Student: The target is an ESAT-6-like protein from Bilifractor porci: MDMAQIRVTPRKLENEAKQMEQTNKQISTLTQDMLNQVSNLTSSWAGDAATAYIGKFKKLQEDMQKMHNMINRYARNMRDMANEYAKTEEKNRQAAEALKNNLIQD

The starting antibody Fv, numbered sequentially along each chain, is: VH: EVQLVESGGGLVQPGGSLRLSCAASGFTIKNNNMHWVRQAPGKGLEWVSAIDKFIGITYYADSVKGRFTISRDNSKNTLYLQMNSLRAEDTAVYYCARVDEHALAVFSAFDVWGQGTLVTVSS VL: DIQMTQSPSSLSASVGDRVTITCQASQDIDFYLNWYQQKPGKAPKLLIYDADFLQTGVPSRFSGSGSGTDFTFTISSLQPEDIATYYCQQNYKGPLTFGQGTKVEIK

The two are predicted to dock like this:
């Protein structure tokens, strides 16, 4: 059995979730800035190229939003795992203390 | 305080026109995808129209296409709905609604709503 | 268009009861479902977005769950101020569509 597979603590997992959420906010901000710059460029476009561009722009907005939402949900799932791991670890600690106290009193 | 305040509703005959306004305060309307949603008296909510914050792409429910026009004036921080060829079934309270500024997609949840303005289409 | 069907159309419950409302989509909408509260004579208010994320400032007794086609909204302990009509709304694709609403009353 490889004990290295159990090195993640609830605190570390929670911290990784927070960092992922912060990074996702930064990505969202940069993506909004990029889309704003692209929108400024398109003010001079016309004709069939502009129509094709509008369709691709809608798709890009949707796909980037889906990616952002998936990252947020992954981070929240990571937080949920950290919370469940912490509850299990606390129950195990309490059981160990109860056993220790019974042995000492005898 | 973030607010949306609709105005311009009233009584109008079938075939008539109205222009609704939605004045935004506490935020800059340019930064948000904006929508109109209506609610007929005693009925549920119906999405009407949207305008995209990036390039101003407009979207309409099939029931209002060709009759309604959504627009905005960023210098006045105001969203508009021009309603032409009004019908009895357009009778409703009209709400403007905001999508949060961090959302990229136009079709997202509405985090702020106005109080609504009543449009009555009757002979 | 994606049809959203809520159940029940109305319900009565006592203060402190757990209240459950369901919403079914006519196609797979992943988790792109939101819940709104509308008190009589007022505008709707967002409670839950993306199926199970709580909007800022909303009390923790409100929650959502589900994905795909079947979604659930729960009030863990009904309060007098929770008398309202609740709507689900999909934002998977346009046009945005709402459920018909569920009216919640106190016995």
């Amino acid at each position: 059995m490889d004990m290295a597979q159990i090195r993640v603590t609830p605190r570390k997992l929670e911290n990784e979730a927070k960092q992922m959420e912060q990074t996702n906010k930064q990505i969202s901000t940069l993506t909004q800035d990029m889309l704003n710059q692209v929108s400024n460029l398109t003010s001079s476009w016309a004709g069939d190229a502009a129509t094709a561009y509008i369709g691709k722009f809608k798709k890009l907005q949707e796909d980037m939003q889906k990616m952002h939402n998936m990252i947020n949900r992954y981070a929240r799932n990571m937080r949920d795992m950290a919370n469940e791991y912490a509850k299990t670890e606390e129950k195990n600690r309490q059981a160990a203390e109860a056993l220790k106290n019974n042995l000492i009193q005898d | 305080e973030v607010q949306l305040v609709e105005s311009g509703g009233g009584l109008v005959q079938p075939g008539g026109s109205l222009r609704l306004s939605c004045a935004a305060s506490g935020f800059t309307i340019k930064n948000n995808n904006m929508h109109w949603v209506r609610q007929a008296p005693g009925k549920g909510l119906e999405w009407v129209s949207a305008i995209d914050k990036f390039i101003g792409i407009t979207y309409y429910a099939d029931s209002v296409k060709g009759r309604f026009t959504i627009s905005r004036d960023n210098s006045k921080n105001t969203l508009y709905l021009q309603m032409n060829s009004l019908r009895a079934e357009d009778t409703a309270v009209y709400y403007c609604a905001r999508v949060d500024e961090h959302a990229l997609a136009v079709f997202s949840a509405f985090d702020v709503w106005g109080q609504g303005t009543l449009v009555t289409v009757s002979s | 268009d994606i049809q959203m069907t809520q159940s029940p159309s109305s319900l009565s419950a006592s203060v402190g009861d757990r209240v459950t409302i369901t919403c079914q989509a006519s196609q797979d909408i992943d988790f792109y479902l939101n819940w709104y509260q509308q008190k009589p004579g007022k505008a709707p208010k967002l409670l839950i977005y993306d199926a199970d994320f709580l909007q800022t400032g909303v009390p923790s007794r409100f929650s959502g769950s589900g994905s795909g086609t079947d979604f659930t909204f729960t009030i863990s302990s009904l309060q007098p101020e929770d008398i309202a009509t609740y709507y689900c709304q999909q934002n998977y694709k346009g046009p945005l569509t709402f459920g018909q609403g569920t009216k919640v009353e106190i016995k």

How does it sit?

Tutor: It lies across a helical surface. Heavy CDR-H2 covers target Leu35, Phe57 and Lys58, CDR-H3 reaches target Gln32, Met64 and Gln65, and light CDR-L2 meets target Arg73 and Arg76. Every structure and outcome here is computed, not measured.

Student: What happens with heavy aspartate 52 to asparagine and phenylalanine 54 to tryptophan?

Tutor: The variant is predicted to bind far worse, with no reliable pose. Asp52 normally hydrogen-bonds to target Gln61, while Phe54 rests against target Leu35 and Phe57. Tryptophan may be too bulky, but either mutation could be responsible.

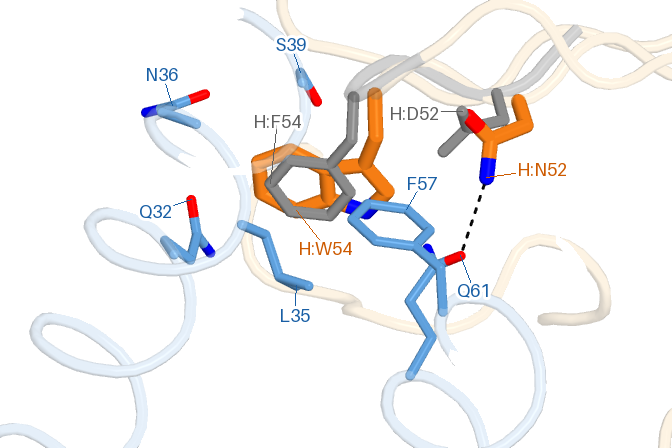
Heavy phenylalanine 54 to tryptophan and aspartate 52 to asparagine near target Leu35, Phe57 and Gln61, with old side chains gray, new ones orange and target residues blue. Throughout, dashed lines are the polar contacts of just the one model drawn; a bond that most other predictions lack is treated as absent in the text.

Student: And heavy alanine 105 to aspartate with light tyrosine 32 to glutamate?

Tutor: The modelled interface improves, making this the baseline. Asp105 keeps the backbone hydrogen bond to target Gln65 and also touches Glu62. Light Glu32 trades contact with target Asn69 for a salt bridge to Lys66, and light Asp50 gains one to target Arg73. Charge pairing plausibly helps.

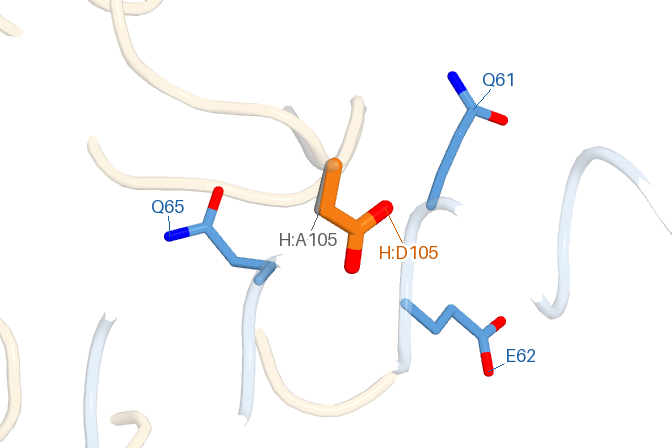
Heavy alanine 105 to aspartate beside target Glu62 and Gln65.

Student: Heavy histidine 102 to tyrosine and leucine 104 to isoleucine?

Tutor: Predicted binding is essentially unchanged, so the baseline stays. Both keep their backbone hydrogen bonds, and isoleucine fits much as leucine does against target Thr31, Met64 and Gln65.

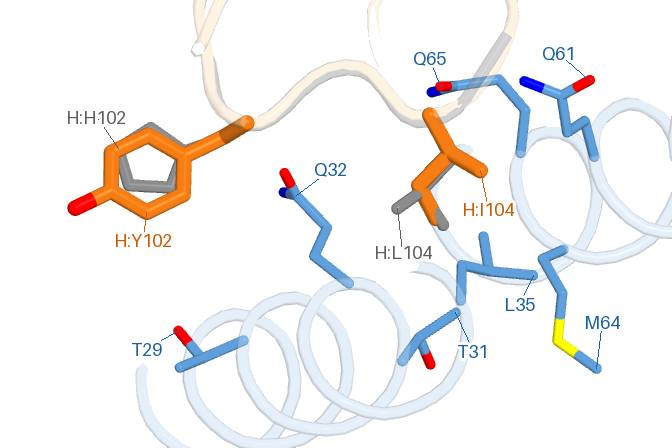
Heavy leucine 104 to isoleucine and histidine 102 to tyrosine near target Gln32 and Met64.

Student: What about heavy leucine 104 to glutamine with light tyrosine 92 to tryptophan?

Tutor: That is a poorer predicted binder. Gln104 gains a hydrogen bond to target Ser28 but loses the backbone bond to Gln61, while light Trp92 leans on target Lys66. A polar amide may suit the surface around Met64 less well.

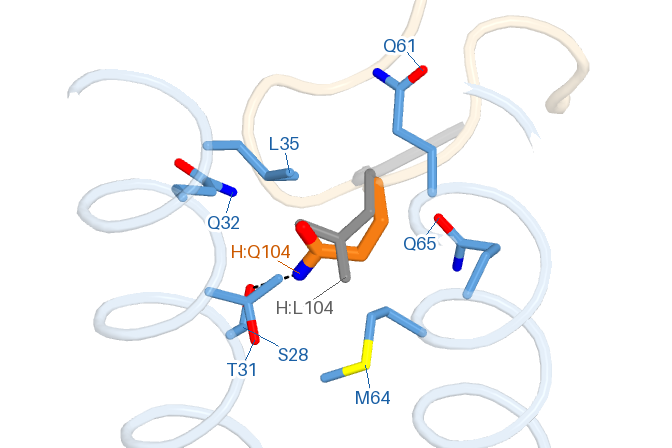
Heavy leucine 104 to glutamine among target Ser28, Gln61 and Met64.

Student: Heavy tyrosine 59 to phenylalanine and light aspartate 52 to threonine?

Tutor: They are predicted to destabilize the complex severely, leaving no dependable pose. Heavy 59 keeps the ring that lay against target Lys58, but threonine cannot reproduce light Asp52's salt bridges to target Arg73 and Arg76, the likelier problem.

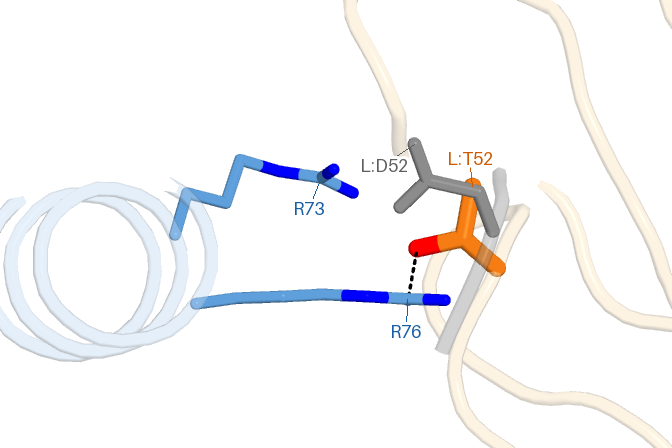
Light aspartate 52 to threonine facing target Arg73 and Arg76.

Student: How about light phenylalanine 31 to glutamate and aspartate 50 to threonine?

Tutor: The modelled interface deteriorates. Glu31 touches target Arg73 without replacing the salt bridge lost at position 50. Light Glu32's bridge to target Lys66 also disappears, so placement of charge seems to matter.

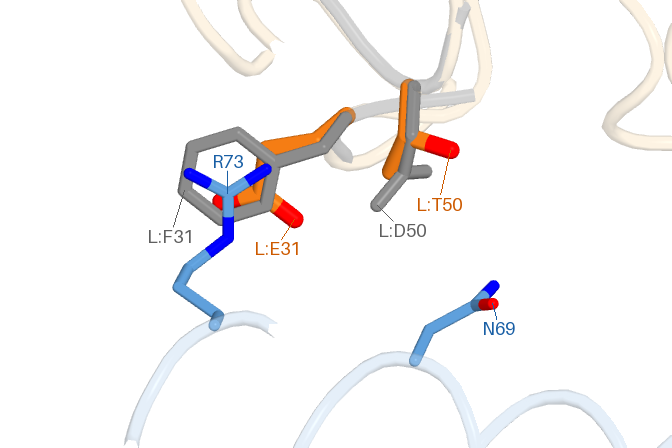
Light aspartate 50 to threonine and phenylalanine 31 to glutamate near target Asn69 and Arg73.

Student: Take heavy phenylalanine 54 to leucine, with light aspartate 50 to asparagine, aspartate 52 to alanine and phenylalanine 53 to leucine.

Tutor: Predicted binding is much worse, and the pose is uncertain. The variant removes two acids that pair with the target arginines and two interface rings, so blame cannot be apportioned.

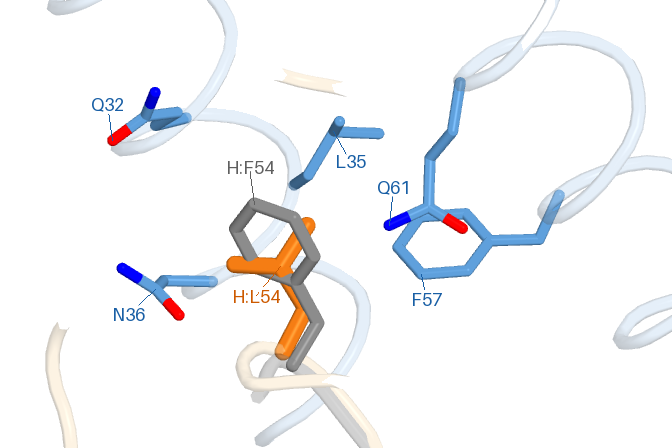
Heavy phenylalanine 54 to leucine near target Leu35 and Phe57.

Student: Heavy isoleucine 55 to leucine with histidine 102 to tyrosine?

Tutor: The predicted complex is about as stable as the baseline, which stands. Leu55 remains against target Ser39 and Phe57 and adds Ile54. Tyr102 keeps its hydrogen bonds to target Ser28 and Gln32, which use its backbone.

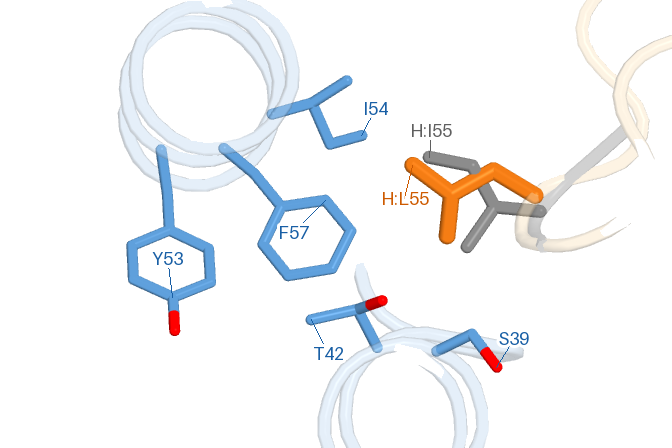
Heavy isoleucine 55 to leucine beside target Ser39, Ile54 and Phe57.

Student: And heavy aspartate 52 to serine, isoleucine 55 to glutamine and leucine 104 to tyrosine, with light aspartate 50 to lysine?

Tutor: This variant is predicted to bind worse. Tyr104 spreads farther over the target, but Ser52 loses target Gln61, and Gln55 hydrogen-bonds to target Ser39 while leaving Phe57. Light Lys50 replaces a salt bridge with a like charge near target Arg73. Those losses may outweigh the wider contact.

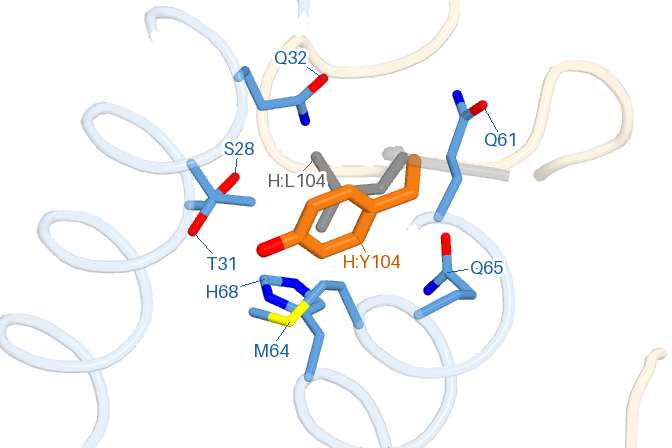
Heavy leucine 104 to tyrosine among target Ser28, Met64 and His68.

Student: Heavy alanine 103 to valine and leucine 104 to alanine?

Tutor: The modelled interface deteriorates sharply, with no trustworthy pose. Alanine probably leaves a gap where leucine meets target Thr31 and Met64, though valine could also disturb the loop.

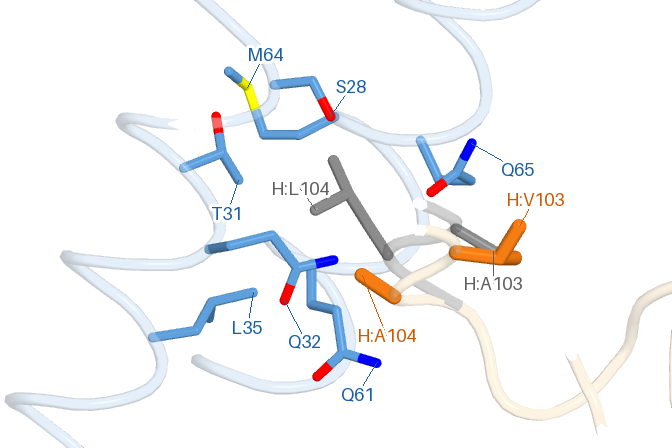
Heavy leucine 104 to alanine and alanine 103 to valine near target Thr31, Met64 and Gln65.

Student: What of heavy aspartate 105 to asparagine with light tyrosine 92 to phenylalanine?

Tutor: Predicted binding holds level, and the baseline remains. Asn105 preserves the contacts with target Glu62 and Gln65, while light Phe92 makes no lasting contact. Light Glu32 loses its bridge to target Lys66, so neither that bridge nor the charge at 105 appears essential.

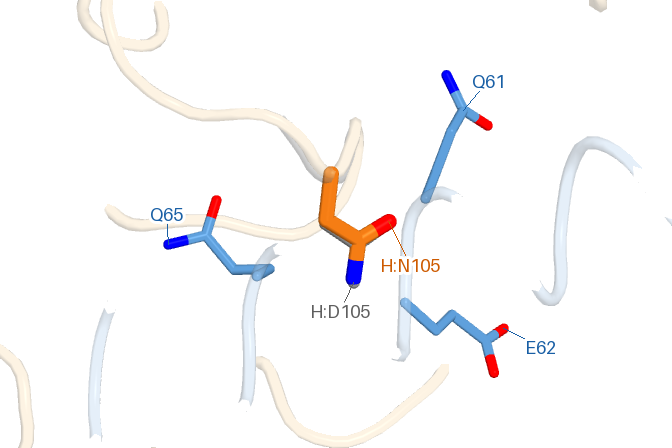
Heavy aspartate 105 to asparagine beside target Glu62 and Gln65.

Student: Heavy phenylalanine 54 to leucine with light aspartate 52 to tyrosine?

Tutor: It is a far poorer predicted binder, lacking a convincing pose. Leucine offers target Leu35 and Phe57 less surface, and tyrosine offers the target arginines no charge. Either could explain it.

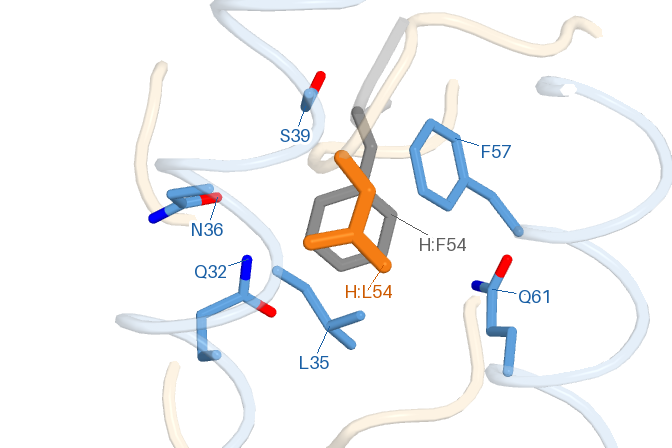
Heavy phenylalanine 54 to leucine near target Gln32, Leu35 and Phe57.

Student: Consider heavy isoleucine 55 to asparagine and histidine 102 to tyrosine, with light aspartate 52 to tryptophan and phenylalanine 53 to proline.

Tutor: These are predicted to destabilize the complex greatly, and no pose is credible. Tyr102 is tolerated elsewhere, so suspicion falls on polar Asn55 near target Phe57, and on the light chain losing both an acid and a ring beside the target arginines.

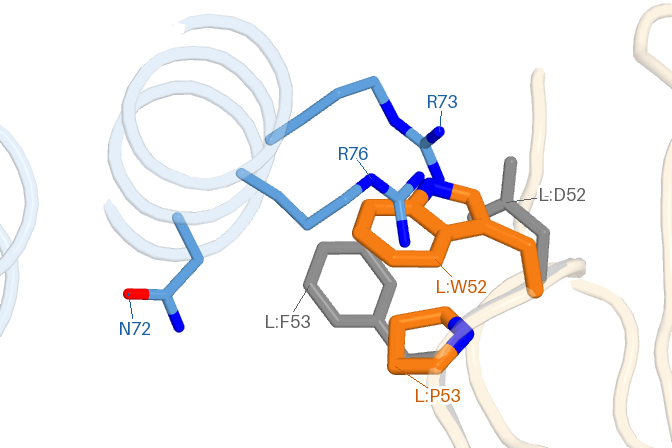
Light aspartate 52 to tryptophan and phenylalanine 53 to proline, overlaid on the baseline pose near target Arg73 and Arg76.

Student: Heavy lysine 53 to glutamate, isoleucine 55 to valine and tyrosine 59 to arginine, with light aspartate 52 to serine?

Tutor: The variant is predicted to bind much worse, with its placement unresolved. Light Asp52's charge is gone again. Heavy Arg59 might also repel target Lys58, and Val55 has less reach toward target Phe57.

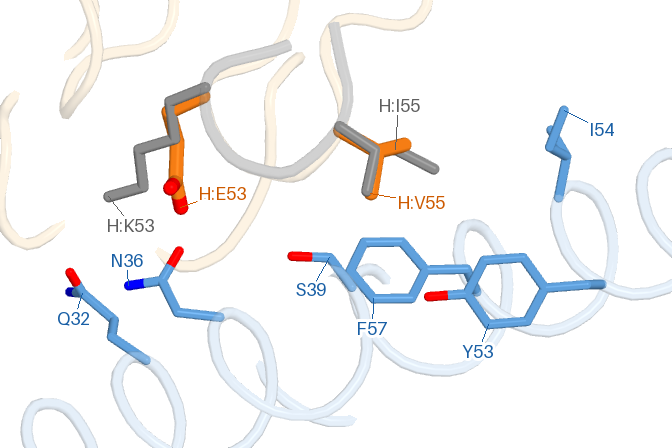
Heavy isoleucine 55 to valine and lysine 53 to glutamate, overlaid on the baseline pose near target Gln32 and Phe57.

Student: And heavy isoleucine 55 to leucine, histidine 102 to tyrosine, leucine 104 to isoleucine and serine 108 to valine?

Tutor: This is a better predicted binder and becomes the baseline. Val108 settles against target Gln65, which serine only grazes, and heavy Asp105 now reaches target Gln61. The other mutations largely preserve contacts and are neutral in earlier pairs, which points toward valine without isolating it.

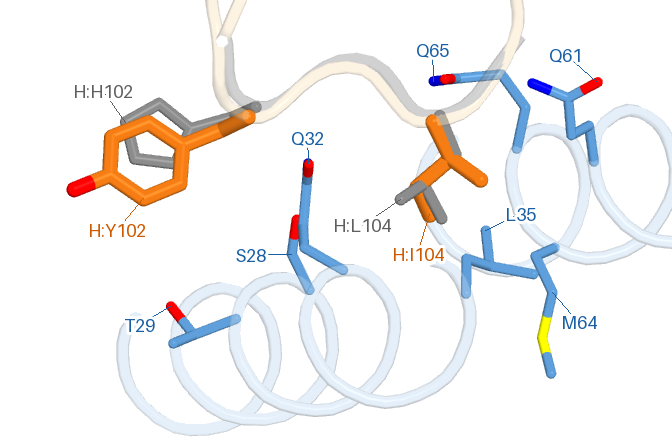
Heavy leucine 104 to isoleucine and histidine 102 to tyrosine near target Ser28, Gln61 and Met64.

Student: Heavy alanine 103 to tyrosine and aspartate 105 to leucine?

Tutor: The modelled interface deteriorates badly. Tyr103 still only brushes the target, and Leu105 loses the backbone bond to target Gln65. Heavy Ile104 and Val108 stop packing against that glutamine too, suggesting a displaced loop.

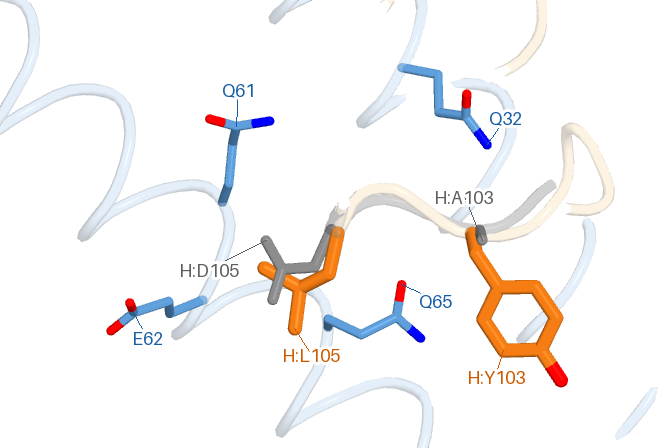
Heavy aspartate 105 to leucine and alanine 103 to tyrosine near target Glu62 and Gln65.

Student: Heavy lysine 53 to arginine with light phenylalanine 53 to isoleucine?

Tutor: The pair is predicted to destabilize the complex. Heavy Arg53 loses the hydrogen bond to target Gln32. Light Ile53 keeps target Arg76 but loses Asn72 and Arg73, perhaps because a flat ring covers them better.

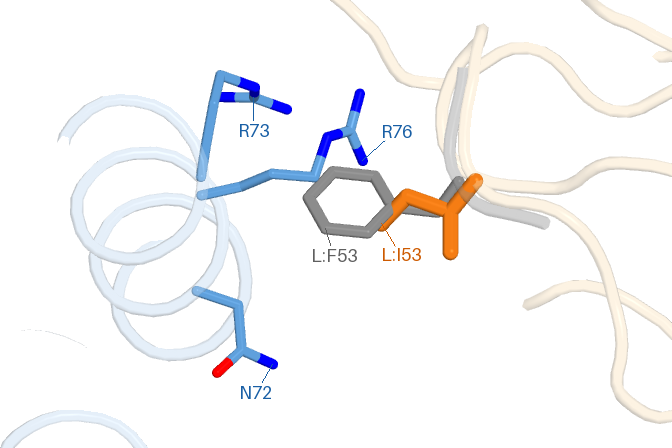
Light phenylalanine 53 to isoleucine beside target Asn72, Arg73 and Arg76.

Student: What about heavy lysine 53 to alanine and glycine 56 to alanine?

Tutor: It is predicted to bind better, and both mutations join the baseline. Neither alanine makes much contact, and Lys53's bond to target Gln32 is lost. However, heavy Leu55 gains target Leu35, Val38 and Gln61, while heavy Phe54 leaves target Phe57. The loop may be settling into a better hydrophobic fit.

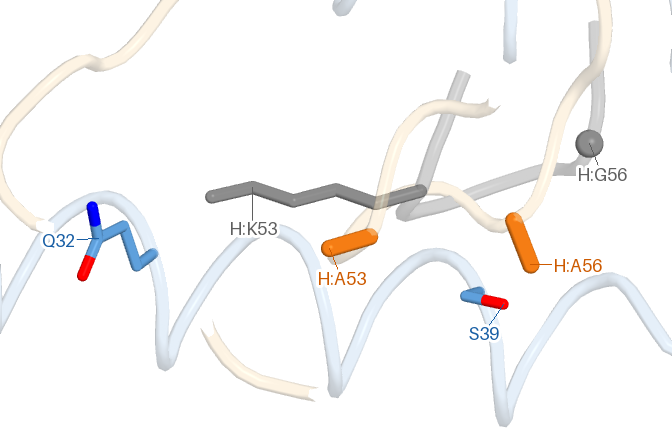
Heavy lysine 53 to alanine and glycine 56 to alanine near target Gln32 and Ser39.

Student: Which design is best overall?

Tutor: That last variant, a far better predicted binder than the start, with a confidently modelled interface. It carries heavy Ala53, Leu55, Ala56, Tyr102, Ile104, Asp105 and Val108, plus light Glu32: VH: EVQLVESGGGLVQPGGSLRLSCAASGFTIKNNNMHWVRQAPGKGLEWVSAIDAFLAITYYADSVKGRFTISRDNSKNTLYLQMNSLRAEDTAVYYCARVDEYAIDVFVAFDVWGQGTLVTVSS VL: DIQMTQSPSSLSASVGDRVTITCQASQDIDFELNWYQQKPGKAPKLLIYDADFLQTGVPSRFSGSGSGTDFTFTISSLQPEDIATYYCQQNYKGPLTFGQGTKVEIK

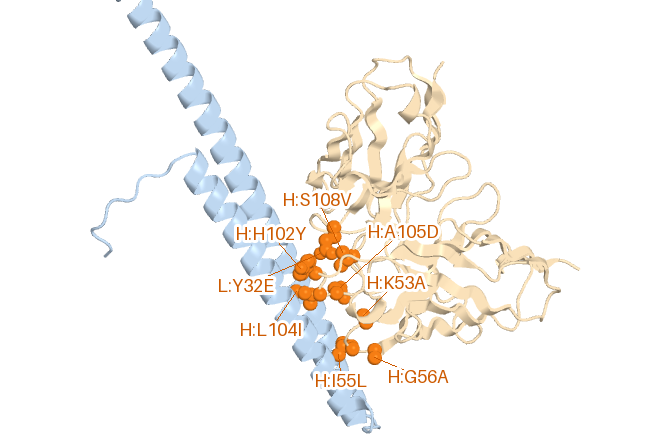
The final complex, with target pale blue, binder pale orange and side chains differing from the start as orange spheres.

Student: So what does this target want?

Tutor: The predictions favor hydrophobic heavy Phe54 and Leu55 around target Leu35, Val38 and Phe57, with alanines at heavy 53 and 56. In CDR-H3, they favor leucine or isoleucine at 104 against target Met64, and aspartate or asparagine at 105 with valine at 108 beside target Gln65. Target Arg73 and Arg76 suit the acids of light Asp50 and Asp52 and the ring of light Phe53.

They disfavor replacing light Asp52 or heavy Phe54, making heavy 55 or 104 polar, shrinking heavy 104 and enlarging heavy 103. Because these mutations always come with others, each individual preference remains an inference.